# A nanobody against a cupin domain-containing protein

The starting design is a nanobody that sits on a cupin domain-containing protein from Microbacteriaceae, making its steady contacts through the CDR3 loop.

Target sequence: MVMVRPALRRFAVADAEIFRGQVLVSPIVGRDDVDSVLMSEVTFTSGARTVWHRHAQEQILVITKGSGIVADRTTEHTVEKGDVVVVPAGDEHWHGAPEGSTMSHLAVLLSTETTLLDEVGQ

Starting nanobody: QVQLQESGGGLVQPGGSLRLSCAASGDISRIHNVGWYRQAPGHQRELVAVKYADGVTKYTESVKGRFTISRDNARKMVYLQMNSLKPEDTAVYYCNAELPVRGYMTRMVREYWGQGTQVTVSS

A model of the two together, with the target as the first chain:
């Protein structure tokens, strides 16, 4: 059994190709703790977002602070604290915070592959 | 950035053979996985063959034993050898490549596609 305490977590500015704008990340459950399931907290500042992308397996997003957008190719969904989003394997999506907002979510997914796609249109 | 260009398509009789080529150019030093897909009119694009970086290959069931994917890293080429062609193999064939990028949490790749090459198997 592994215990992850909030007071010991650190946040860093993300430097990954999936992100646009300033995004802060904090690993929660990593490969040093478990074999397959990963968890991180991600904070999007004003106007920050991901590019379009898909995962090889399901992803769960749990909105923990603020409000933001989670979109598929059909619909943009406004999300708020407490909302849970399940992204099926292969579904193309993006998420982020509009200008003037901040949004934090947990990201829970399997240790698999993510494919980056096109830029968000705006 | 990576650019992919297919060649080698054409018209062939049933039972014949074709070899498709895919030339990769640009920043290609780190291409990870390569593959071939096809799309017939009125159908969605479907996987034909993939070659992973570890050398493992996978094929869609309908082409197993007839098609072979290969890769020449020195020439930056990907090939699809198609033998015993059937009319149902008629489609536009697309080359696909995946390039690793700087990721977070999961491994992340960017995918690239060629413009396609027509294969027609006429009875």
């Amino acid at each position: 059994m592994v215990m992850v305490r909030p007071a010991l977590r650190r946040f860093a500015v993300a430097d990954a190709e999936i992100f646009r704008g300033q995004v802060l990340v904090s690993p929660i459950v990593g490969r040093d703790d478990v074999d397959s399931v990963l968890m991180s907290e991600v904070t999007f500042t004003s106007g920050a977002r991901t590019v379009w992308h898909r995962h090889a397996q399901e992803q769960i997003l749990v909105i923990t602070k603020g409000s933001g957008i989670v979109a598929d190719r059909t619909t943009e969904h406004t999300v708020e604290k407490g909302d849970v989003v399940v992204v099926p394997a292969g579904d193309e999506h993006w998420h982020g915070a509009p200008e003037g907002s901040t949004m934090s979510h947990l990201a829970v997914l399997l240790s698999t592959e993510t494919t980056l796609l096109d830029e968000v249109g705006q | 950035q990576v650019q992919l260009q297919e060649s080698g398509g054409g018209l062939v009789q049933p039972g014949g053979s074709l070899r498709l080529s895919c030339a990769a150019s640009g920043d290609i030093s780190r291409i990870h996985n390569v593959g071939w897909y096809r799309q017939a009119p009125g159908h969605q694009r479907e996987l034909v063959a993939v070659k992973y970086a570890d050398g493992v290959t996978k094929y869609t069931e309908s082409v197993k034993g007839r098609f072979t994917i290969s890769r020449d890293n020195a020439r930056k080429m990907v090939y699809l050898q198609m033998n015993s062609l059937k009319p149902e193999d008629t489609a536009v064939y697309y080359c696909n490549a995946e390039l690793p990028v700087r990721g977070y949490m999961t491994r992340m790749v960017r995918e690239y596609w060629g413009q396609g090459t027509q294969v027609t198997v006429s009875s």

Numbering runs sequentially along each chain rather than by an antibody scheme. Binder residues 107 to 109 pair backbone to backbone with the target stretch from Thr112 to Leu116. Binder Tyr104 and Met105 rest on a largely hydrophobic surface, with salt bridges on either side. All structures and binding effects here come from prediction, not laboratory testing.

## The CDR3 loop

Does predicted binding go up, down or stay flat with Tyr104 to Leu, Thr106 to Ser and Arg110 to Ser? Tyr104 lies against target Phe19, Val25 and Ser40, Thr106 hydrogen-bonds to target Thr114, and Arg110 forms a salt bridge with target Glu17.

Down, by a lot. The variant has no reliable pose. Three side chains shrink at once, so the loss cannot be assigned to one.

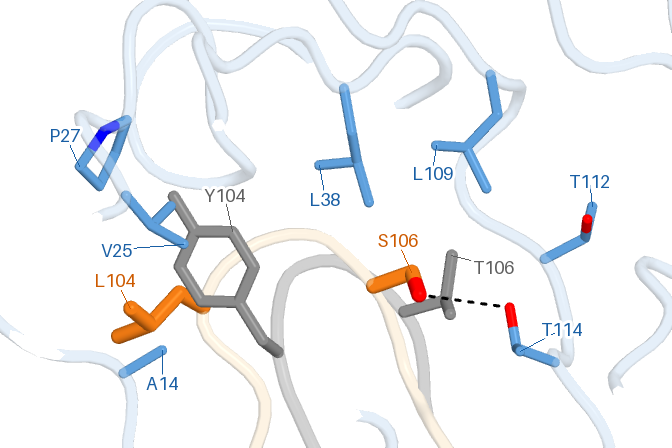
Tyr104 to Leu and Thr106 to Ser near target Val25, Leu109 and Thr114, with old side chains gray, new ones orange and target residues blue. These views use one predicted model apiece and draw its polar contacts as dashes; the description keeps to bonds found in a majority of the models.

Are Arg102 to His, Tyr104 to Thr and Val109 to Met harmful or helpful? Arg102 pairs with target Asp15, Tyr104 covers target Phe19 and Val25, and Val109 leans on target Glu113 and Thr115.

Very harmful, the prediction suggests. No convincing complex forms. Giving up both a positive charge and an aromatic ring may be responsible.

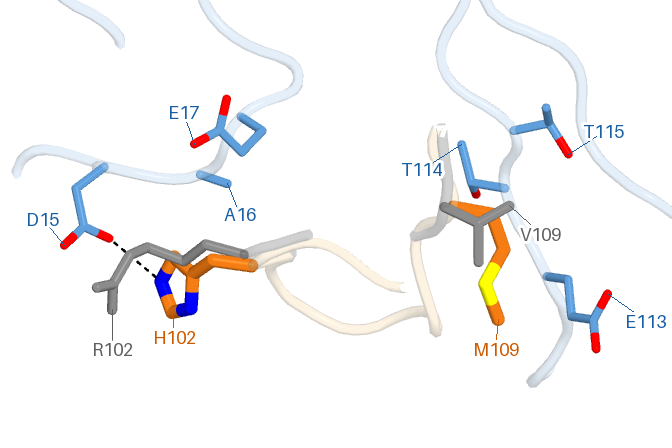
Val109 to Met and Arg102 to His near target Asp15, Glu17 and Thr115.

Would Gly103 to Tyr, Thr106 to Ile and Glu111 to Asp count as affinity maturation? Gly103 grazes target Ala16, Thr106 bonds to target Thr114, and Glu111 forms a salt bridge with target Arg54.

No, predicted affinity erodes sharply, and the pose is uncertain. Ile lacks the hydroxyl of Thr and Asp has less reach than Glu, either of which could matter.

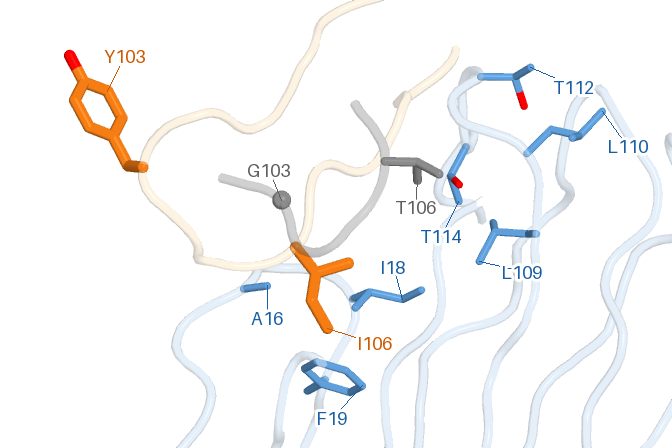
Thr106 to Ile and Gly103 to Tyr, laid onto the earlier design's pose, near target Ala16, Phe19 and Thr114.

Which way does Gly103 to Met alone move binding? The glycine only brushes target Ala16.

Down, in the prediction. Without a dependable pose, there are no contacts to explain why.

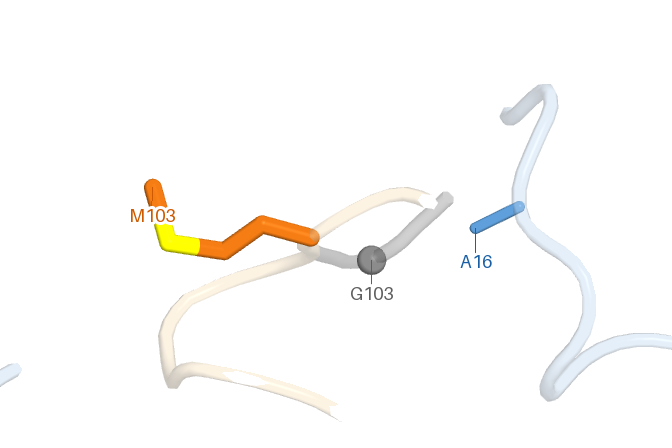
Gly103 to Met beside target Ala16.

Do Arg107 to Pro, Met108 to Phe and Glu111 to Gly hurt or help? Arg107 makes backbone bonds with target Thr112 and Thr114, Met108 nestles against target Ile18, Thr114 and Leu116, and Glu111 pairs with target Arg54.

They are predicted to hurt badly, leaving no credible pose. Proline cannot donate a backbone hydrogen bond and glycine cannot form a salt bridge, so there is more than one suspect. The starting design remains the running best.

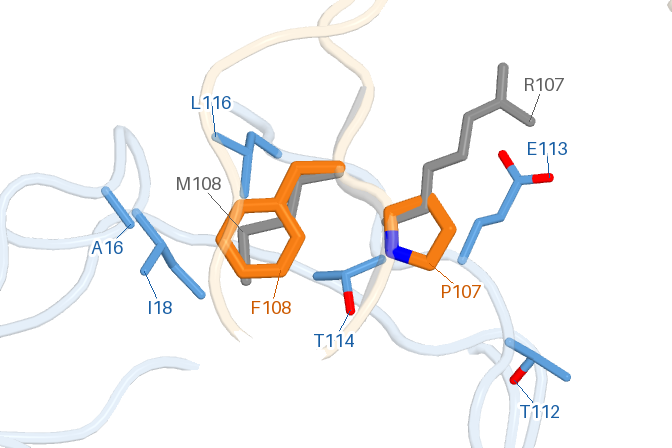
Met108 to Phe and Arg107 to Pro near target Ile18, Thr112, Thr114 and Leu116.

## CDR1 and the base of CDR3

Would His32 to Lys, Asn33 to Ser and Glu98 to Asn mature affinity? The first two, in CDR1, have no lasting target contact, while Glu98 sits near the similarly negative target Glu113.

Yes, predicted affinity improves, and all three mutations enter the running best. Lys32 forms a salt bridge with target Glu113, Asn98 grazes target Thr115, and Ser33 makes no steady contact. Binder Glu111 also gains a backbone bond with target Leu116. Replacing repulsion with attraction around Glu113 is a plausible reason, though this round isolates no single mutation.

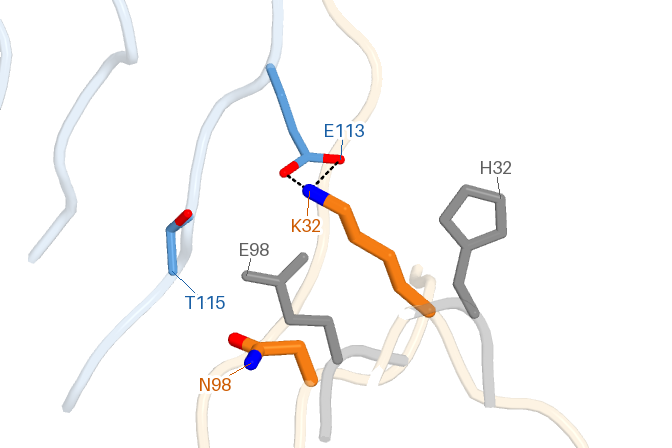
His32 to Lys and Glu98 to Asn near target Glu113 and Thr115.

Is binding up, down or flat with Glu111 to Asp? Besides its salt bridge with target Arg54, Glu111 now contacts target Thr115, Leu116 and Leu117.

Down, as modelled. Asp keeps only a glancing contact with Thr115. It carries the same charge but is one carbon shorter, probably too short to reach Arg54.

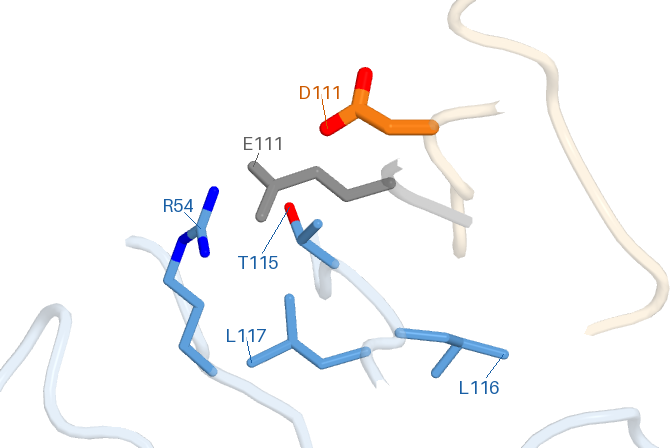
Glu111 to Asp near target Arg54, Thr115 and Leu117.

## Around target Glu17 and Leu116

Are Val101 to His, Arg102 to Asp and Glu111 to Val harmful or helpful? Val101 rests on target Glu17 and Leu116, Arg102 touches target Asp15 and bonds to the Glu17 backbone, and Glu111 pairs with target Arg54.

Strongly harmful, by prediction, with no trustworthy pose. Asp102 would bring negative charge to an acidic loop and Val111 cannot pair with Arg54, so both may contribute.

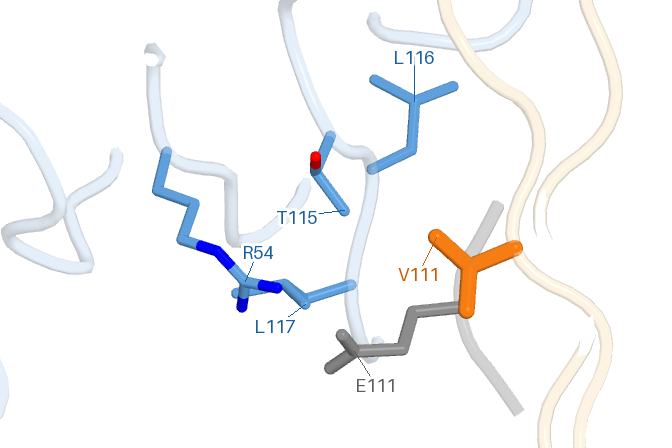
Glu111 to Val near target Arg54, Thr115 and Leu117.

Would Val101 to Asn be an affinity-maturing change? The valine lies against target Glu17 and Leu116.

No, computed affinity falls steeply. Asn touches the same two residues. Binder Arg107 gains a backbone bond to target Thr112, but Arg102 loses its own to target Glu17, and Val109 leaves target Thr115. A polar amide may suit this spot poorly, though these small shifts hardly explain so large a drop.

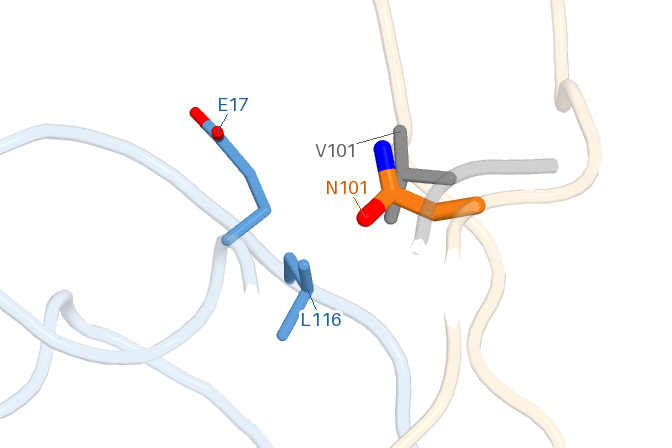
Val101 to Asn beside target Glu17 and Leu116.

Does Arg110 to Val send binding up, down or nowhere? In the running best, Arg110 touches target Leu116, bonds to the target Leu117 backbone and lies near the positive target Arg20.

Predicted binding stays about flat, so Arg is retained. Val keeps the Leu116 contact, although binder Val101 loses its own. Shedding the repulsion may offset the lost hydrogen bond.

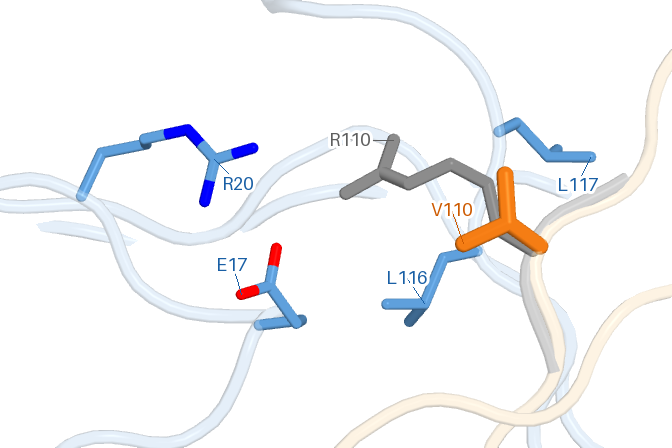
Arg110 to Val near target Glu17, Arg20, Leu116 and Leu117.

## Along the paired strand

Is Val109 to Ser harmful or helpful? Val109 leans on target Glu113 and Thr115, and its backbone bonds to target Thr114 and Leu116.

Neither, the prediction suggests, and Val stays. Ser gives up the packing but keeps the backbone bonds, which appear to be this position's main contribution.

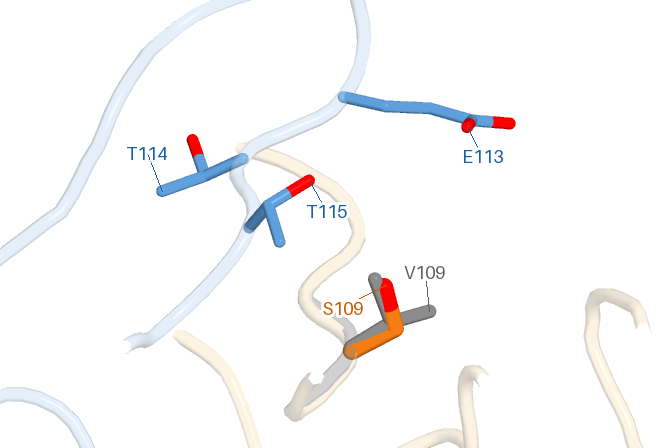
Val109 to Ser near target Glu113, Thr114 and Thr115.

Would Arg107 to Lys mature affinity? The arginine's one steady contact is a backbone bond with target Thr114.

No, predicted affinity stays roughly level, and Arg is kept. Lys preserves both the bond and the charge, so the target probably meets much the same surface.

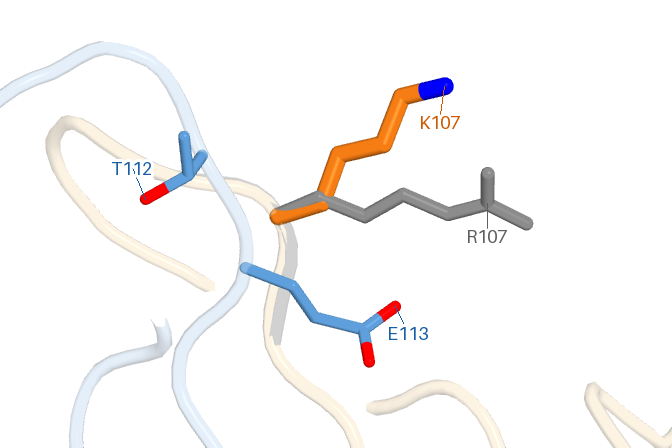
Arg107 to Lys near target Thr112 and Glu113.

Where does binding go with Gly103 to Trp, Tyr104 to Arg and Val109 to Tyr? Gly103 skims target Ala16, Tyr104 covers target Phe19 and Val25, and Val109 pairs with the target strand.

Far down, in the prediction, and no clear pose emerges. A charge on the hydrophobic patch could be costly, as could two new bulky rings.

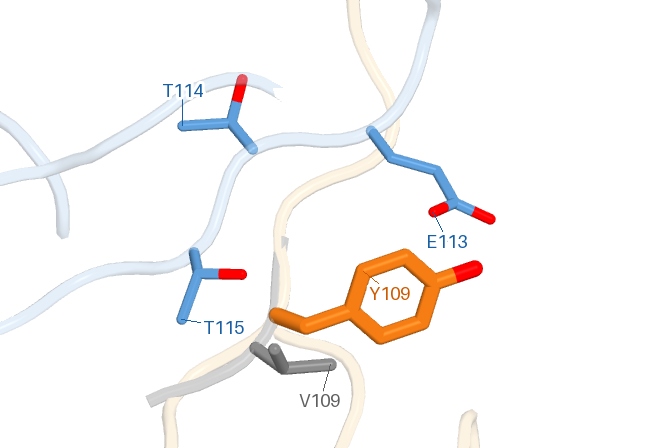
Val109 to Tyr near target Glu113, Thr114 and Thr115.

## Around target Glu113 and Ala16

Does Lys32 to Tyr hurt or help? The lysine rests against target Glu113 and forms a salt bridge with it.

It is predicted to hurt. Tyr still touches Glu113 but cannot pair with its charge, and binder Glu111 loses contacts with target Leu116 and Leu117. Packing alone seems a poor substitute for a polar partner.

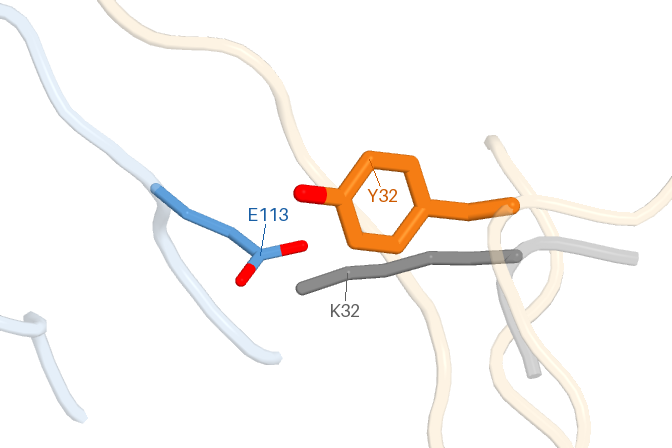
Lys32 to Tyr beside target Glu113.

Would Lys32 to Asn, Thr106 to Gln and Met108 to Ser be affinity-maturing? Lys32 pairs with target Glu113, Thr106 touches target Leu109 and Thr112 and bonds to Thr114, and Met108 contacts target Ile18, Thr114 and Leu116.

No, computed affinity is about unchanged, and none is carried forward. Asn32 hydrogen-bonds to target Glu113, and Gln106 bonds to target His55, Thr112, Thr114 and the Leu110 backbone. Ser108 only grazes target Thr114, while binder Tyr104 shifts from target Ser40 toward Ala16, Ile18 and Val42. The added bonds may balance the lost packing.

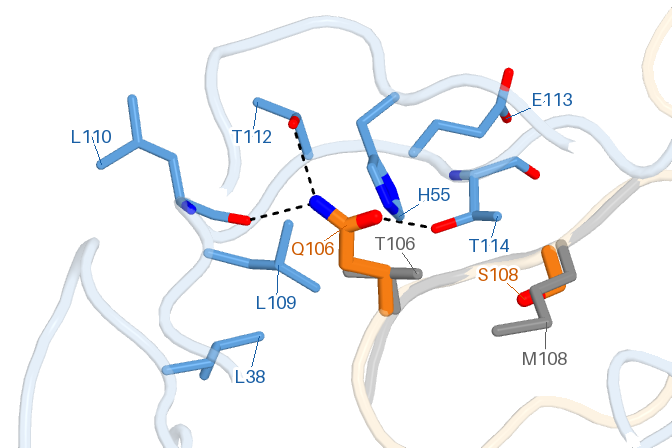
Thr106 to Gln and Met108 to Ser near target His55, Leu110, Thr112 and Thr114.

Is binding up, down or flat when Gly103 to Met is tried on the current running best? The glycine still only brushes target Ala16.

Up, as predicted, and Met103 is carried forward. It reaches target Arg31, binder Tyr104 trades target Ser40 for Ala16 and Ile18, and Thr106 gains target Glu113. Binder Val101 loses target Leu116, and Arg102 its backbone bond to target Glu17. The same mutation set back the starting design, so its benefit seems to depend on the changes at positions 32, 33 and 98, which may steady the pose.

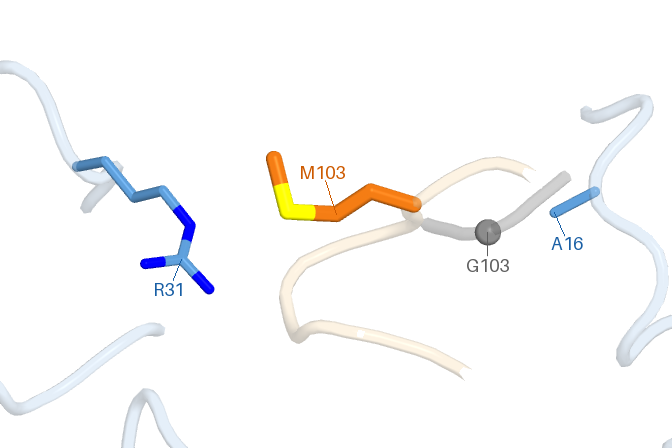
Gly103 to Met near target Ala16 and Arg31.

## What this target wants from a binder

The best design overall carries His32 to Lys, Asn33 to Ser, Glu98 to Asn and Gly103 to Met. It is predicted to bind far better than the start, with moderate confidence in its interface.

Final nanobody: QVQLQESGGGLVQPGGSLRLSCAASGDISRIKSVGWYRQAPGHQRELVAVKYADGVTKYTESVKGRFTISRDNARKMVYLQMNSLKPEDTAVYYCNANLPVRMYMTRMVREYWGQGTQVTVSS

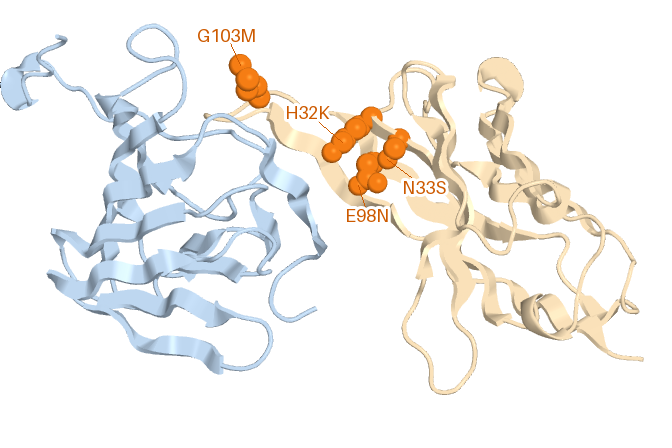
The whole final complex, with the target pale blue, the binder pale orange and side chains that differ from the start as orange spheres.

The predictions favor a CDR3 that pairs with target Thr112 to Leu116 through its backbone. Binder positions 107, 109 and 110 each tolerate a substitution: Lys, Ser and Val, respectively. Binder Tyr104 and Met105 cover the hydrophobic surface, although Tyr104 is changed only alongside other residues and Met105 is never varied.

Around that core, they favor a positive or hydrogen-bonding residue at binder position 32 facing target Glu113, with a neutral one at 98. They also favor nonpolar Val at 101, Glu at 111 to reach target Arg54 and, in this setting, Met at 103. The designs that fare best keep Arg102 beside target Asp15 and a polar side chain at 106.

The clearest things to avoid, by prediction, are Asn at 101, Asp at 111 and Tyr at 32. Replacing several CDR3 contact residues at once usually costs the modelled pose altogether.